Single-residue changes to an antibody Fv directed at an Amycolatopsis DUF6292 protein

Target, a DUF6292 domain-containing protein from Amycolatopsis: MLTDPHSAAAKGLAQYLRLVARELGLDAAQGYYELDAPAGAYLDLQRRLAAFPTRNTALVWDEEHGWAVGVDSHSGLSLVVLSHLGERVLPPPEAVAAFVEAIFNGRWPGQARPSRLRRADAEDGLDAELAAYARVPVGHGRSEPVPA

Starting Fv: VH: EVQLQESGPSLVKPSQTLSLTCSVTGDSITKSYWSWIRKFPGNKLEYMGYIDYDGDTNYHPSLKSRISITRDTSKNQHYLQLSSVTTEDTATYYCANLEDFYWGEGTLVTVSA VL: DIVLTQSPATLSVTPGDSVSLSCRASQSVRILLHWYQQKSHESPRLLIKYADERESGIPSRFSGSGSGTDFTLSINSVETEDFGMYFCQQALTLPTTFGGGTKLEIK

Modelled complex:
Amino acid sequence: MLTDPHSAAAKGLAQYLRLVARELGLDAAQGYYELDAPAGAYLDLQRRLAAFPTRNTALVWDEEHGWAVGVDSHSGLSLVVLSHLGERVLPPPEAVAAFVEAIFNGRWPGQARPSRLRRADAEDGLDAELAAYARVPVGHGRSEPVPA
Amino acid sequence: EVQLQESGPSLVKPSQTLSLTCSVTGDSITKSYWSWIRKFPGNKLEYMGYIDYDGDTNYHPSLKSRISITRDTSKNQHYLQLSSVTTEDTATYYCANLEDFYWGEGTLVTVSA
Amino acid sequence: DIVLTQSPATLSVTPGDSVSLSCRASQSVRILLHWYQQKSHESPRLLIKYADERESGIPSRFSGSGSGTDFTLSINSVETEDFGMYFCQQALTLPTTFGGGTKLEIK
Repeated sequence: MLTDPHSAAAKGLAQYLRLVARELGLDAAQGYYELDAPAGAYLDLQRRLAAFPTRNTALVWDEEHGWAVGVDSHSGLSLVVLSHLGERVLPPPEAVAAFVEAIFNGRWPGQARPSRLRRADAEDGLDAELAAYARVPVGHGRSEPVPA
Repeated sequence: EVQLQESGPSLVKPSQTLSLTCSVTGDSITKSYWSWIRKFPGNKLEYMGYIDYDGDTNYHPSLKSRISITRDTSKNQHYLQLSSVTTEDTATYYCANLEDFYWGEGTLVTVSA
Repeated sequence: DIVLTQSPATLSVTPGDSVSLSCRASQSVRILLHWYQQKSHESPRLLIKYADERESGIPSRFSGSGSGTDFTLSINSVETEDFGMYFCQQALTLPTTFGGGTKLEIK
């Protein structure tokens, strides 16, 4: 249950996000997540796309739509989503990194519009999949993503 | 209110350099990136390039050997130079902020002997 | 370069008609497709940004739809001030590119 911050699933989400940040060479402490339904996460990619030279690029996740890459809107209060990974809400961390790197290499995998991959209250095994990530060892000196 | 105004000669001879100024009022040019776009006879629009808040430029590959975009932050202006012009460079030239969707009024430049 | 193909090239209508203008991209531009109106001797005016987001001050009779490669600008109940040129622009990759335009004219 992701709404319980002490559950194995919630701990697994934090660890999963740390592993994604590691695959990208990023410090997970610069990202954050929320456990309110739907659960979501945000990671600053610390890189910019040439077509958006004044906007930060971000990697975002939520439990209903999975991963997406976007840029900050110029109004500063929202994200313009450029591509949704799609397919799975919880792909392997290396698949997420490959998605991000393809975009920075000028390729645009994924979908233009979000797909609802699951509902936040679905009984579909996501909690168990996340709980398995809780058993992956935390590396020495690695930061945790910050709860919101 | 942000306003953009193009200025410069309306007639340029072949082989010369086309030079235009974009004057920006209502905001600082150091807060965004600023583009030049031209519209040819027949209504074809072509992006030419931009200059960003750090002064870095991006140019359309077909123009990169002939184009220069520069700025003067103290005058809040940016400039287009296009060298070695031909009659095919006859167009209405716009400066624009394509991030916030501000466009200048445009200025027709005719390249003719 | 991503080519944007607009159709039809010209659309002749009577005020009060409803119309749809098409923009097709040679490869996906996601939702980074903008629509402009340009009247004679004026600069382009933004109507729709990010495929379907109406710009502030644009009448509700204008709407946009689509994603990827196929985009539509719809005008419900055309008014006399709507006649002019309409362009799409893709903003996903450099160089940003524009469609060839659709002329909306009075029948």

The site comprised a target loop spanning A50 to R55, loop residue H74, strand residues V80 to S83, and the stretch from W108 to R113. In the starting design, the heavy chain engaged the first loop, nearby R48 and H74. The light chain covered the strand, the W108 stretch and the start of the first loop. Antibody residues are labelled heavy or light and numbered sequentially along each chain, and unlabelled residues belong to the target. All structures and shifts in binding were computed predictions, not measurements. Each variant made one change to the working design, the best sequence up to that point.

Light D52Q replaced a CDR-L2 aspartate that formed a salt bridge with target R113. Predicted affinity decreased, and the aspartate was kept. The variant could not be placed reliably on the target, so its contacts were unknown. Glutamine can form hydrogen bonds but has no charge, which made loss of the ion pair the likely cause.

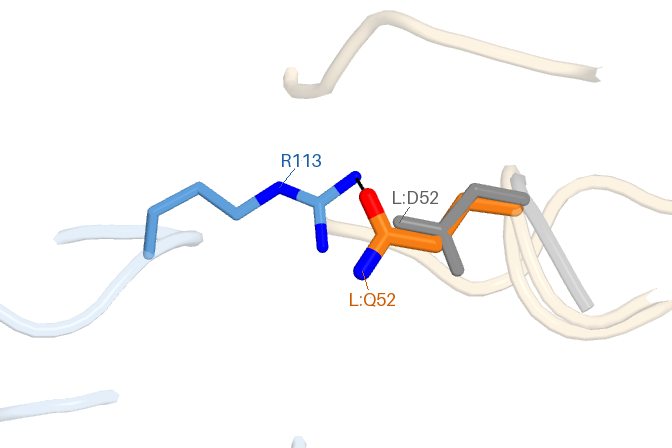
Light D52Q beside target R113, with the old side chain in gray, the new one in orange and the target residue in blue. Dashes in these pictures mark polar contacts in a single prediction; the text counts only contacts that most of the models share.

Light R30Y altered a CDR-L1 arginine that hydrogen bonded to target S83 and to the backbone of L82 and of W108 through Q111, while resting against L82, W108, Q111 and A112. The change was expected to reduce affinity greatly and was discarded. No dependable binding arrangement emerged. A rigid aromatic ring may have been unable to fit where a flexible side chain had reached these polar groups.

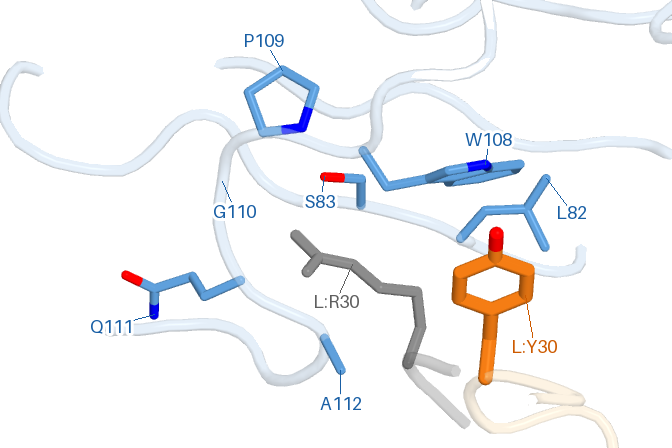
Light R30Y with target L82, S83 and W108 through A112.

Heavy Y33S removed a CDR-H1 ring that lay against target P53 and T54. This was computed to be favorable, and the variant became the working design. The serine still touched P53, while heavy E99 gained contact with F52 and P53, and heavy Y53 shifted its packing from T54 to R48. The smaller side chain may have let the target loop settle more closely around heavy E99.

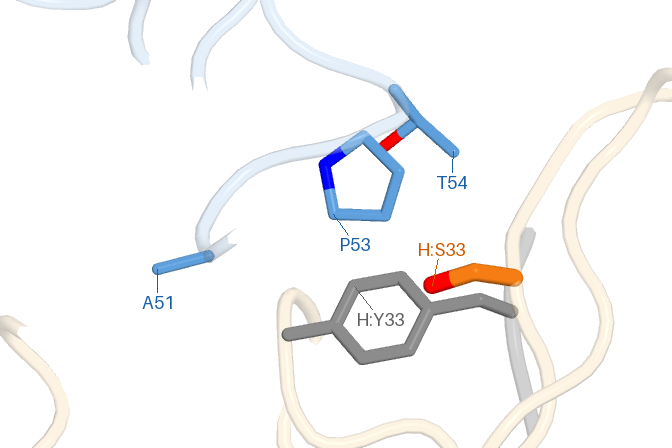
Heavy Y33S with target A51, P53 and T54.

Light L92I exchanged the CDR-L3 leucine that rested on target W108 for its isomer. The change was expected to hurt binding, so leucine stayed. Isoleucine also touched W108, and the contacts alone did not explain the difference. Branching closer to the backbone may have matched the flat indole ring less well.

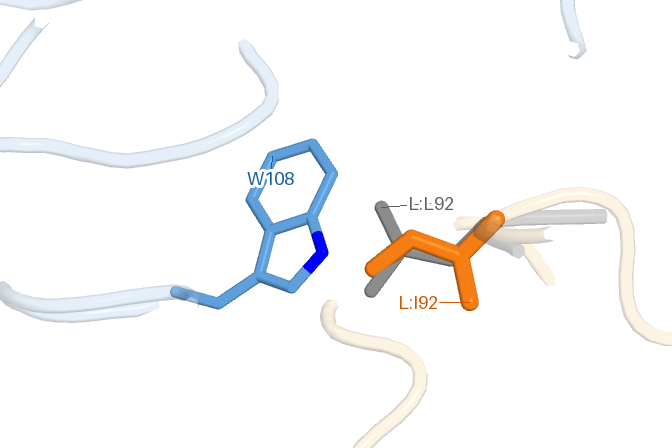
Light L92I next to target W108.

Heavy S32W placed a large aromatic residue in CDR-H1, where serine had only grazed target T54. Predicted affinity was essentially unchanged, and the change was not adopted. The tryptophan reached H74 and lay against it. There was apparently room for the ring, but little to gain from more contact with that histidine.

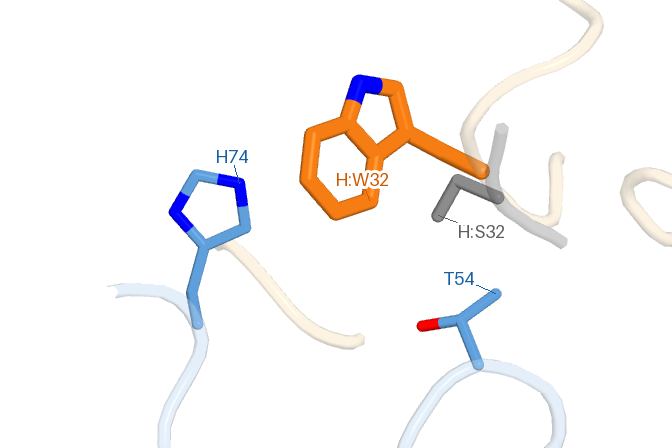
Heavy S32W with target T54 and H74.

Heavy S33M put a longer, nonpolar side chain in place of the new serine, which touched target P53. It was computed to be unfavorable, and serine was retained. Methionine contacted both P53 and T54, and heavy Y53 returned to T54, but heavy E99 lost its packing with F52 and P53 and its hydrogen bond to the T54 backbone. In this setting, added bulk seemed to gain contact at the expense of heavy E99.

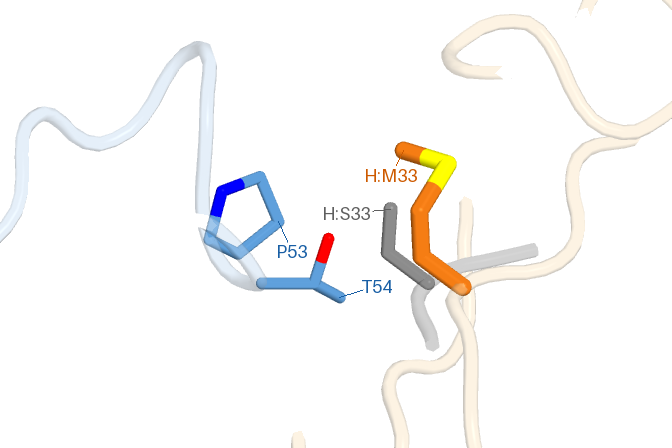
Heavy S33M with target P53 and T54.

Heavy E99N shortened and neutralized a CDR-H3 glutamate that lay along target F52 through R55 and hydrogen bonded to T54, including its backbone. Its own backbone also bonded to R55. Predicted affinity decreased sharply, and the glutamate stayed. Asparagine kept the backbone bond to R55 and found another to the backbone of A51, but the packing and the T54 bonds disappeared. The loop probably needed the reach of glutamate, and perhaps its negative charge near R55.

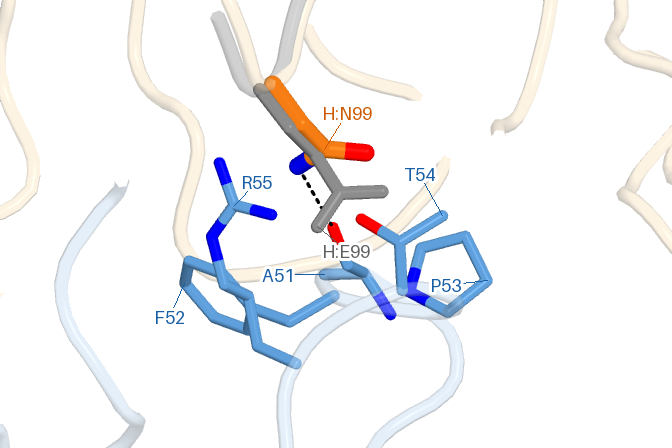
Heavy E99N with target residues A51 through R55.

Light A91L enlarged a CDR-L3 alanine that made only marginal contact with target A51 and F52. The variant was expected to reduce affinity and was set aside. Leucine pressed against A51, while heavy S33 lost contact with target P53. The extra volume may have nudged the loop out of its preferred position between the two chains.

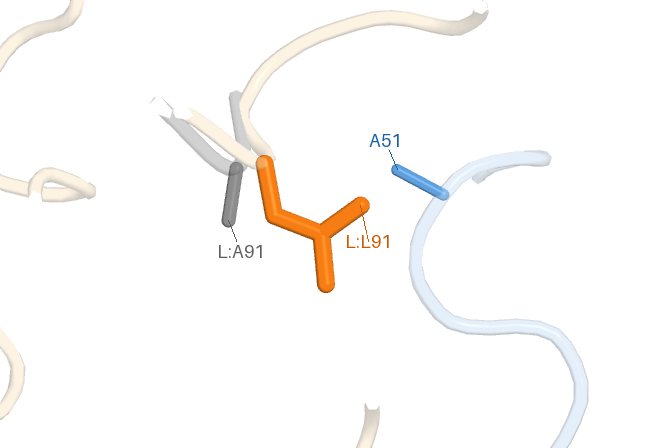
Light A91L next to target A51.

Heavy K31R swapped one positive residue for another in CDR-H1, where lysine scarcely reached target T54. No appreciable effect on affinity was predicted, and lysine was kept. Arginine only brushed T54 and H74, suggesting a peripheral position. Heavy S33 again lost contact with target P53, so that loss alone was unlikely to explain the preceding result.

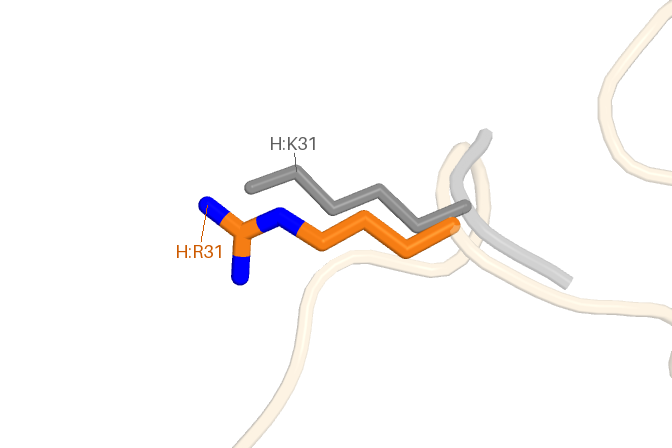
Heavy K31R, with no target residue close enough to be drawn.

Light Y50R replaced the CDR-L2 tyrosine that sat against target V80. The computed effect was unfavorable, and the working design kept tyrosine. Arginine still touched V80, while heavy Y53 regained T54 and heavy S33 parted from target P53. A broad aromatic face was probably a better partner for the nonpolar valine than a mobile, charged side chain.

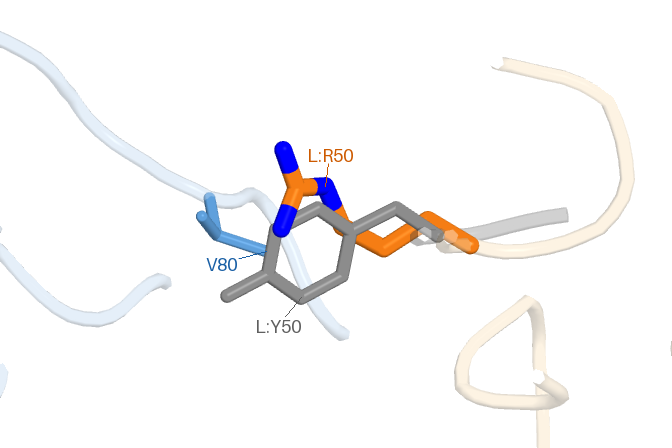
Light Y50R next to target V80.

Heavy Y53P introduced proline into CDR-H2 in place of a tyrosine that both packed against and hydrogen bonded to target R48. Predicted affinity increased, and the change joined heavy Y33S in the working design. Proline gave up R48 and rested on T54 instead. Its compact ring may have suited the threonine or steadied the CDR-H2 backbone, and the R48 interaction appeared dispensable.

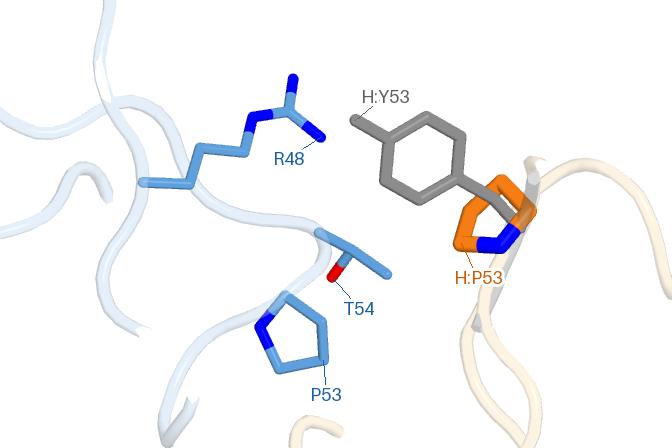
Heavy Y53P with target R48, P53 and T54.

Light A91G removed the methyl group from the alanine at the fringe of target A51 and F52. The change was computed to be roughly neutral, and alanine remained. Glycine had the same faint contacts. Together with the leucine variant, this suggested that the position accepted small residues but drew little from the side chain itself.

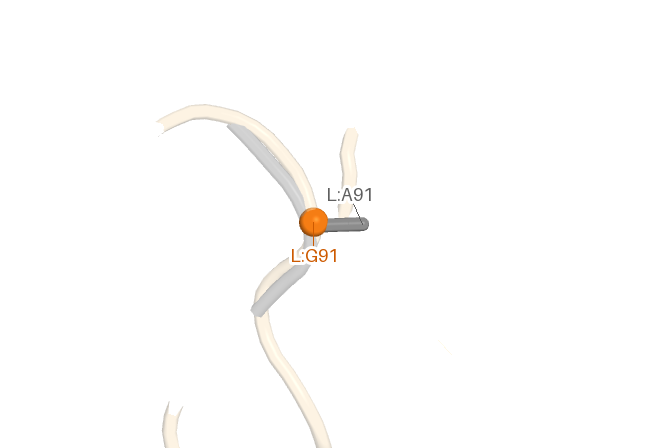
Light A91G, with no target residue near enough to be shown.

Heavy Y50Q replaced a CDR-H2 tyrosine that hydrogen bonded to the backbone of target A50 and lay against target P53. It was expected to hurt binding and was not carried forward. Glutamine hardly reached either residue, although heavy D52 moved into contact with target P53. Tyrosine likely did two jobs, offering a ring to the proline while holding its hydroxyl within reach of the backbone.

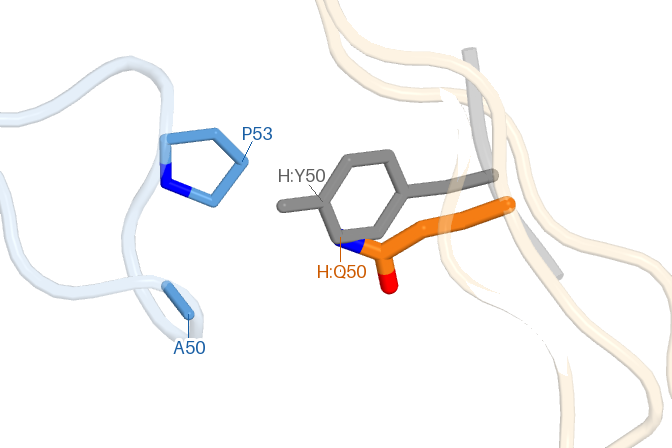
Heavy Y50Q with target A50 and P53.

Light R30Q returned to the CDR-L1 arginine, which now hydrogen bonded to target S83 and the backbone of L82, W108, G110 and Q111, and contacted W108, Q111 and A112. The change was expected to enhance affinity and entered the working design. Glutamine kept the bonds to S83 and the L82 backbone and nestled against L82, W108 and A112, giving up the other backbone bonds. Positive charge thus seemed unnecessary. Given the tyrosine result, the site probably preferred a slim, flexible polar side chain, with the shorter amide fitting the strand more easily than arginine.

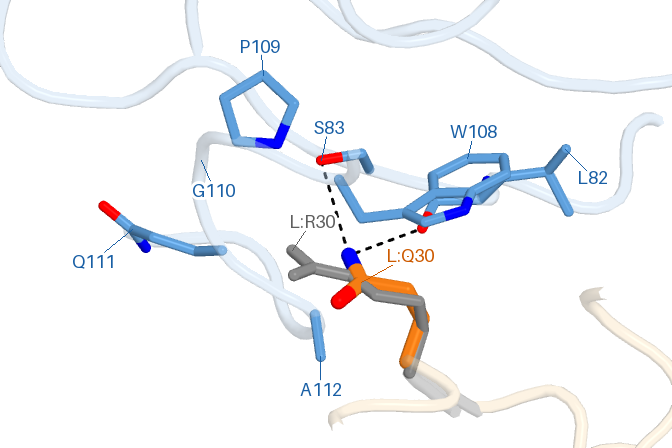
Light R30Q with target L82, S83 and W108 through A112.

Heavy S33Y restored the original tyrosine where serine by now only skimmed target P53 and T54. Predicted affinity stayed about level, and serine was kept. The ring again covered P53 and T54, and heavy D52 gained contact with target P53, while heavy E99 lost its packing with F52, P53 and T54. These gains and losses apparently balanced. The earlier advantage of serine may have depended on its surroundings, perhaps on the former heavy Y53, although light position 30 had also changed in between.

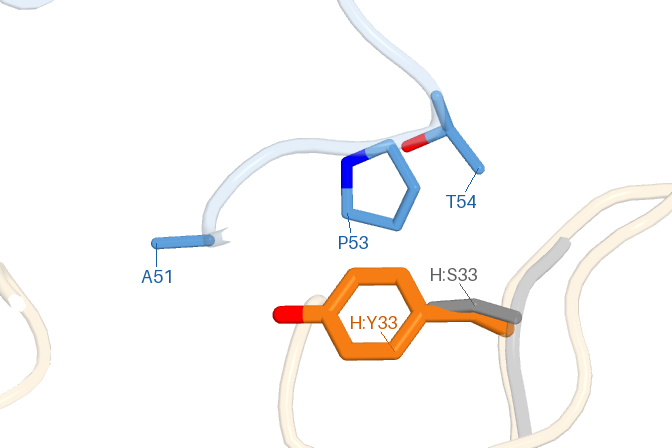
Heavy S33Y with target A51, P53 and T54.

Light L92T put a smaller, polar residue in place of the leucine on target W108. Predicted affinity decreased, and leucine was again retained. Threonine stayed in contact with W108, and light Q30 gained a hydrogen bond to the Q111 backbone, so no lost contact accounted for the result. Threonine and isoleucine both branch next to the backbone, which suggested that the shape of leucine mattered here.

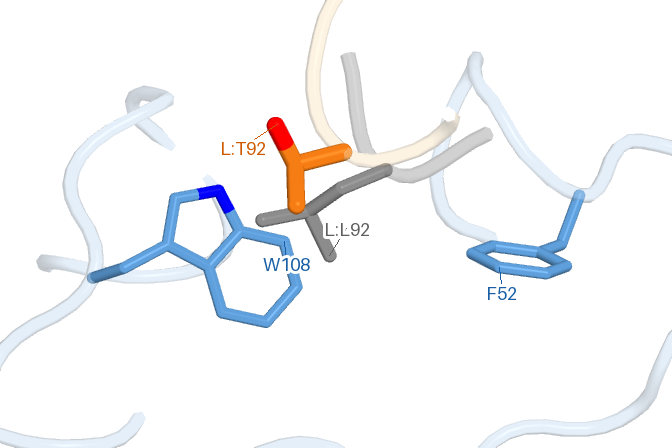
Light L92T with target F52 and W108.

Heavy I29V trimmed a CDR-H1 isoleucine that had no persistent contact with the target. It was expected neither to help nor to hurt and was not adopted. Valine likewise made no lasting contact, as might be anticipated for a conservative change outside the interface.

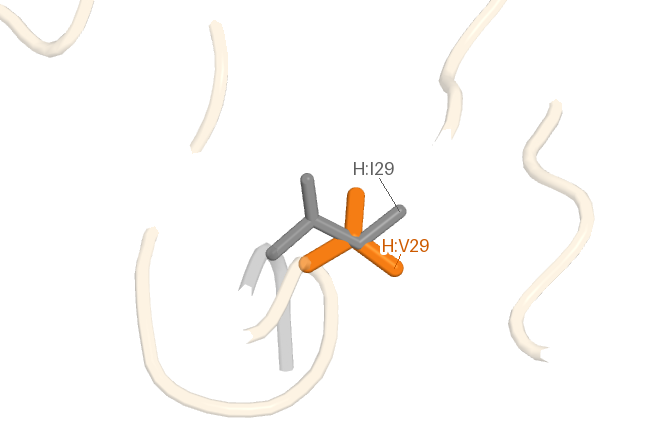
Heavy I29V, with no target residue close enough to be drawn.

The best design overall carried heavy Y33S, heavy Y53P and light R30Q. Its predicted affinity was far above that of the starting Fv, and its interface was modelled with confidence.

Final Fv: VH: EVQLQESGPSLVKPSQTLSLTCSVTGDSITKSSWSWIRKFPGNKLEYMGYIDPDGDTNYHPSLKSRISITRDTSKNQHYLQLSSVTTEDTATYYCANLEDFYWGEGTLVTVSA VL: DIVLTQSPATLSVTPGDSVSLSCRASQSVQILLHWYQQKSHESPRLLIKYADERESGIPSRFSGSGSGTDFTLSINSVETEDFGMYFCQQALTLPTTFGGGTKLEIK

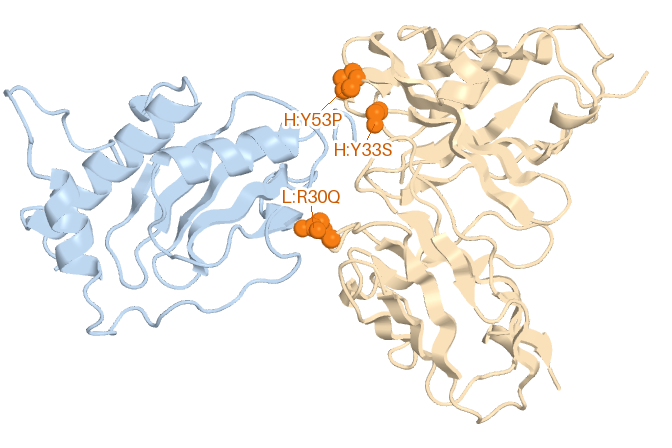
The whole final complex, with the target in pale blue, the Fv in pale orange and the side chains that differ from the start as orange spheres.

Taken together, the predictions favored a binder that met the target loop from A50 to R55 with acidic and aromatic residues. Heavy E99 lay along the loop and hydrogen bonded to T54, both it and heavy D100 formed salt bridges with R55, and heavy Y50 joined the A50 backbone to target P53. Compact residues were preferred around them: proline at heavy 53, alanine or glycine at light 91, and serine at heavy 33, though tyrosine did about as well there in the final background. Across the rest of the site, the predictions favored glutamine at light 30 for L82 and S83, an aromatic ring at light 50 for V80, a negative charge at light 52 for R113, and leucine at light 92 for W108. Heavy D100 also bonded to H74, and light I31, L32, G66, S67 and L94 completed the interface, but none of these positions was varied.

The predictions argued most strongly against a short neutral residue at heavy 99 and a bulky ring at light 30. They also disfavored neutralizing light D52, exchanging either chain's Y50 for a flexible polar residue, beta-branching at light 92, leucine at light 91 and methionine at heavy 33. More contact was not a reliable guide, since each retained change made a side chain smaller and gave up some of its original interactions.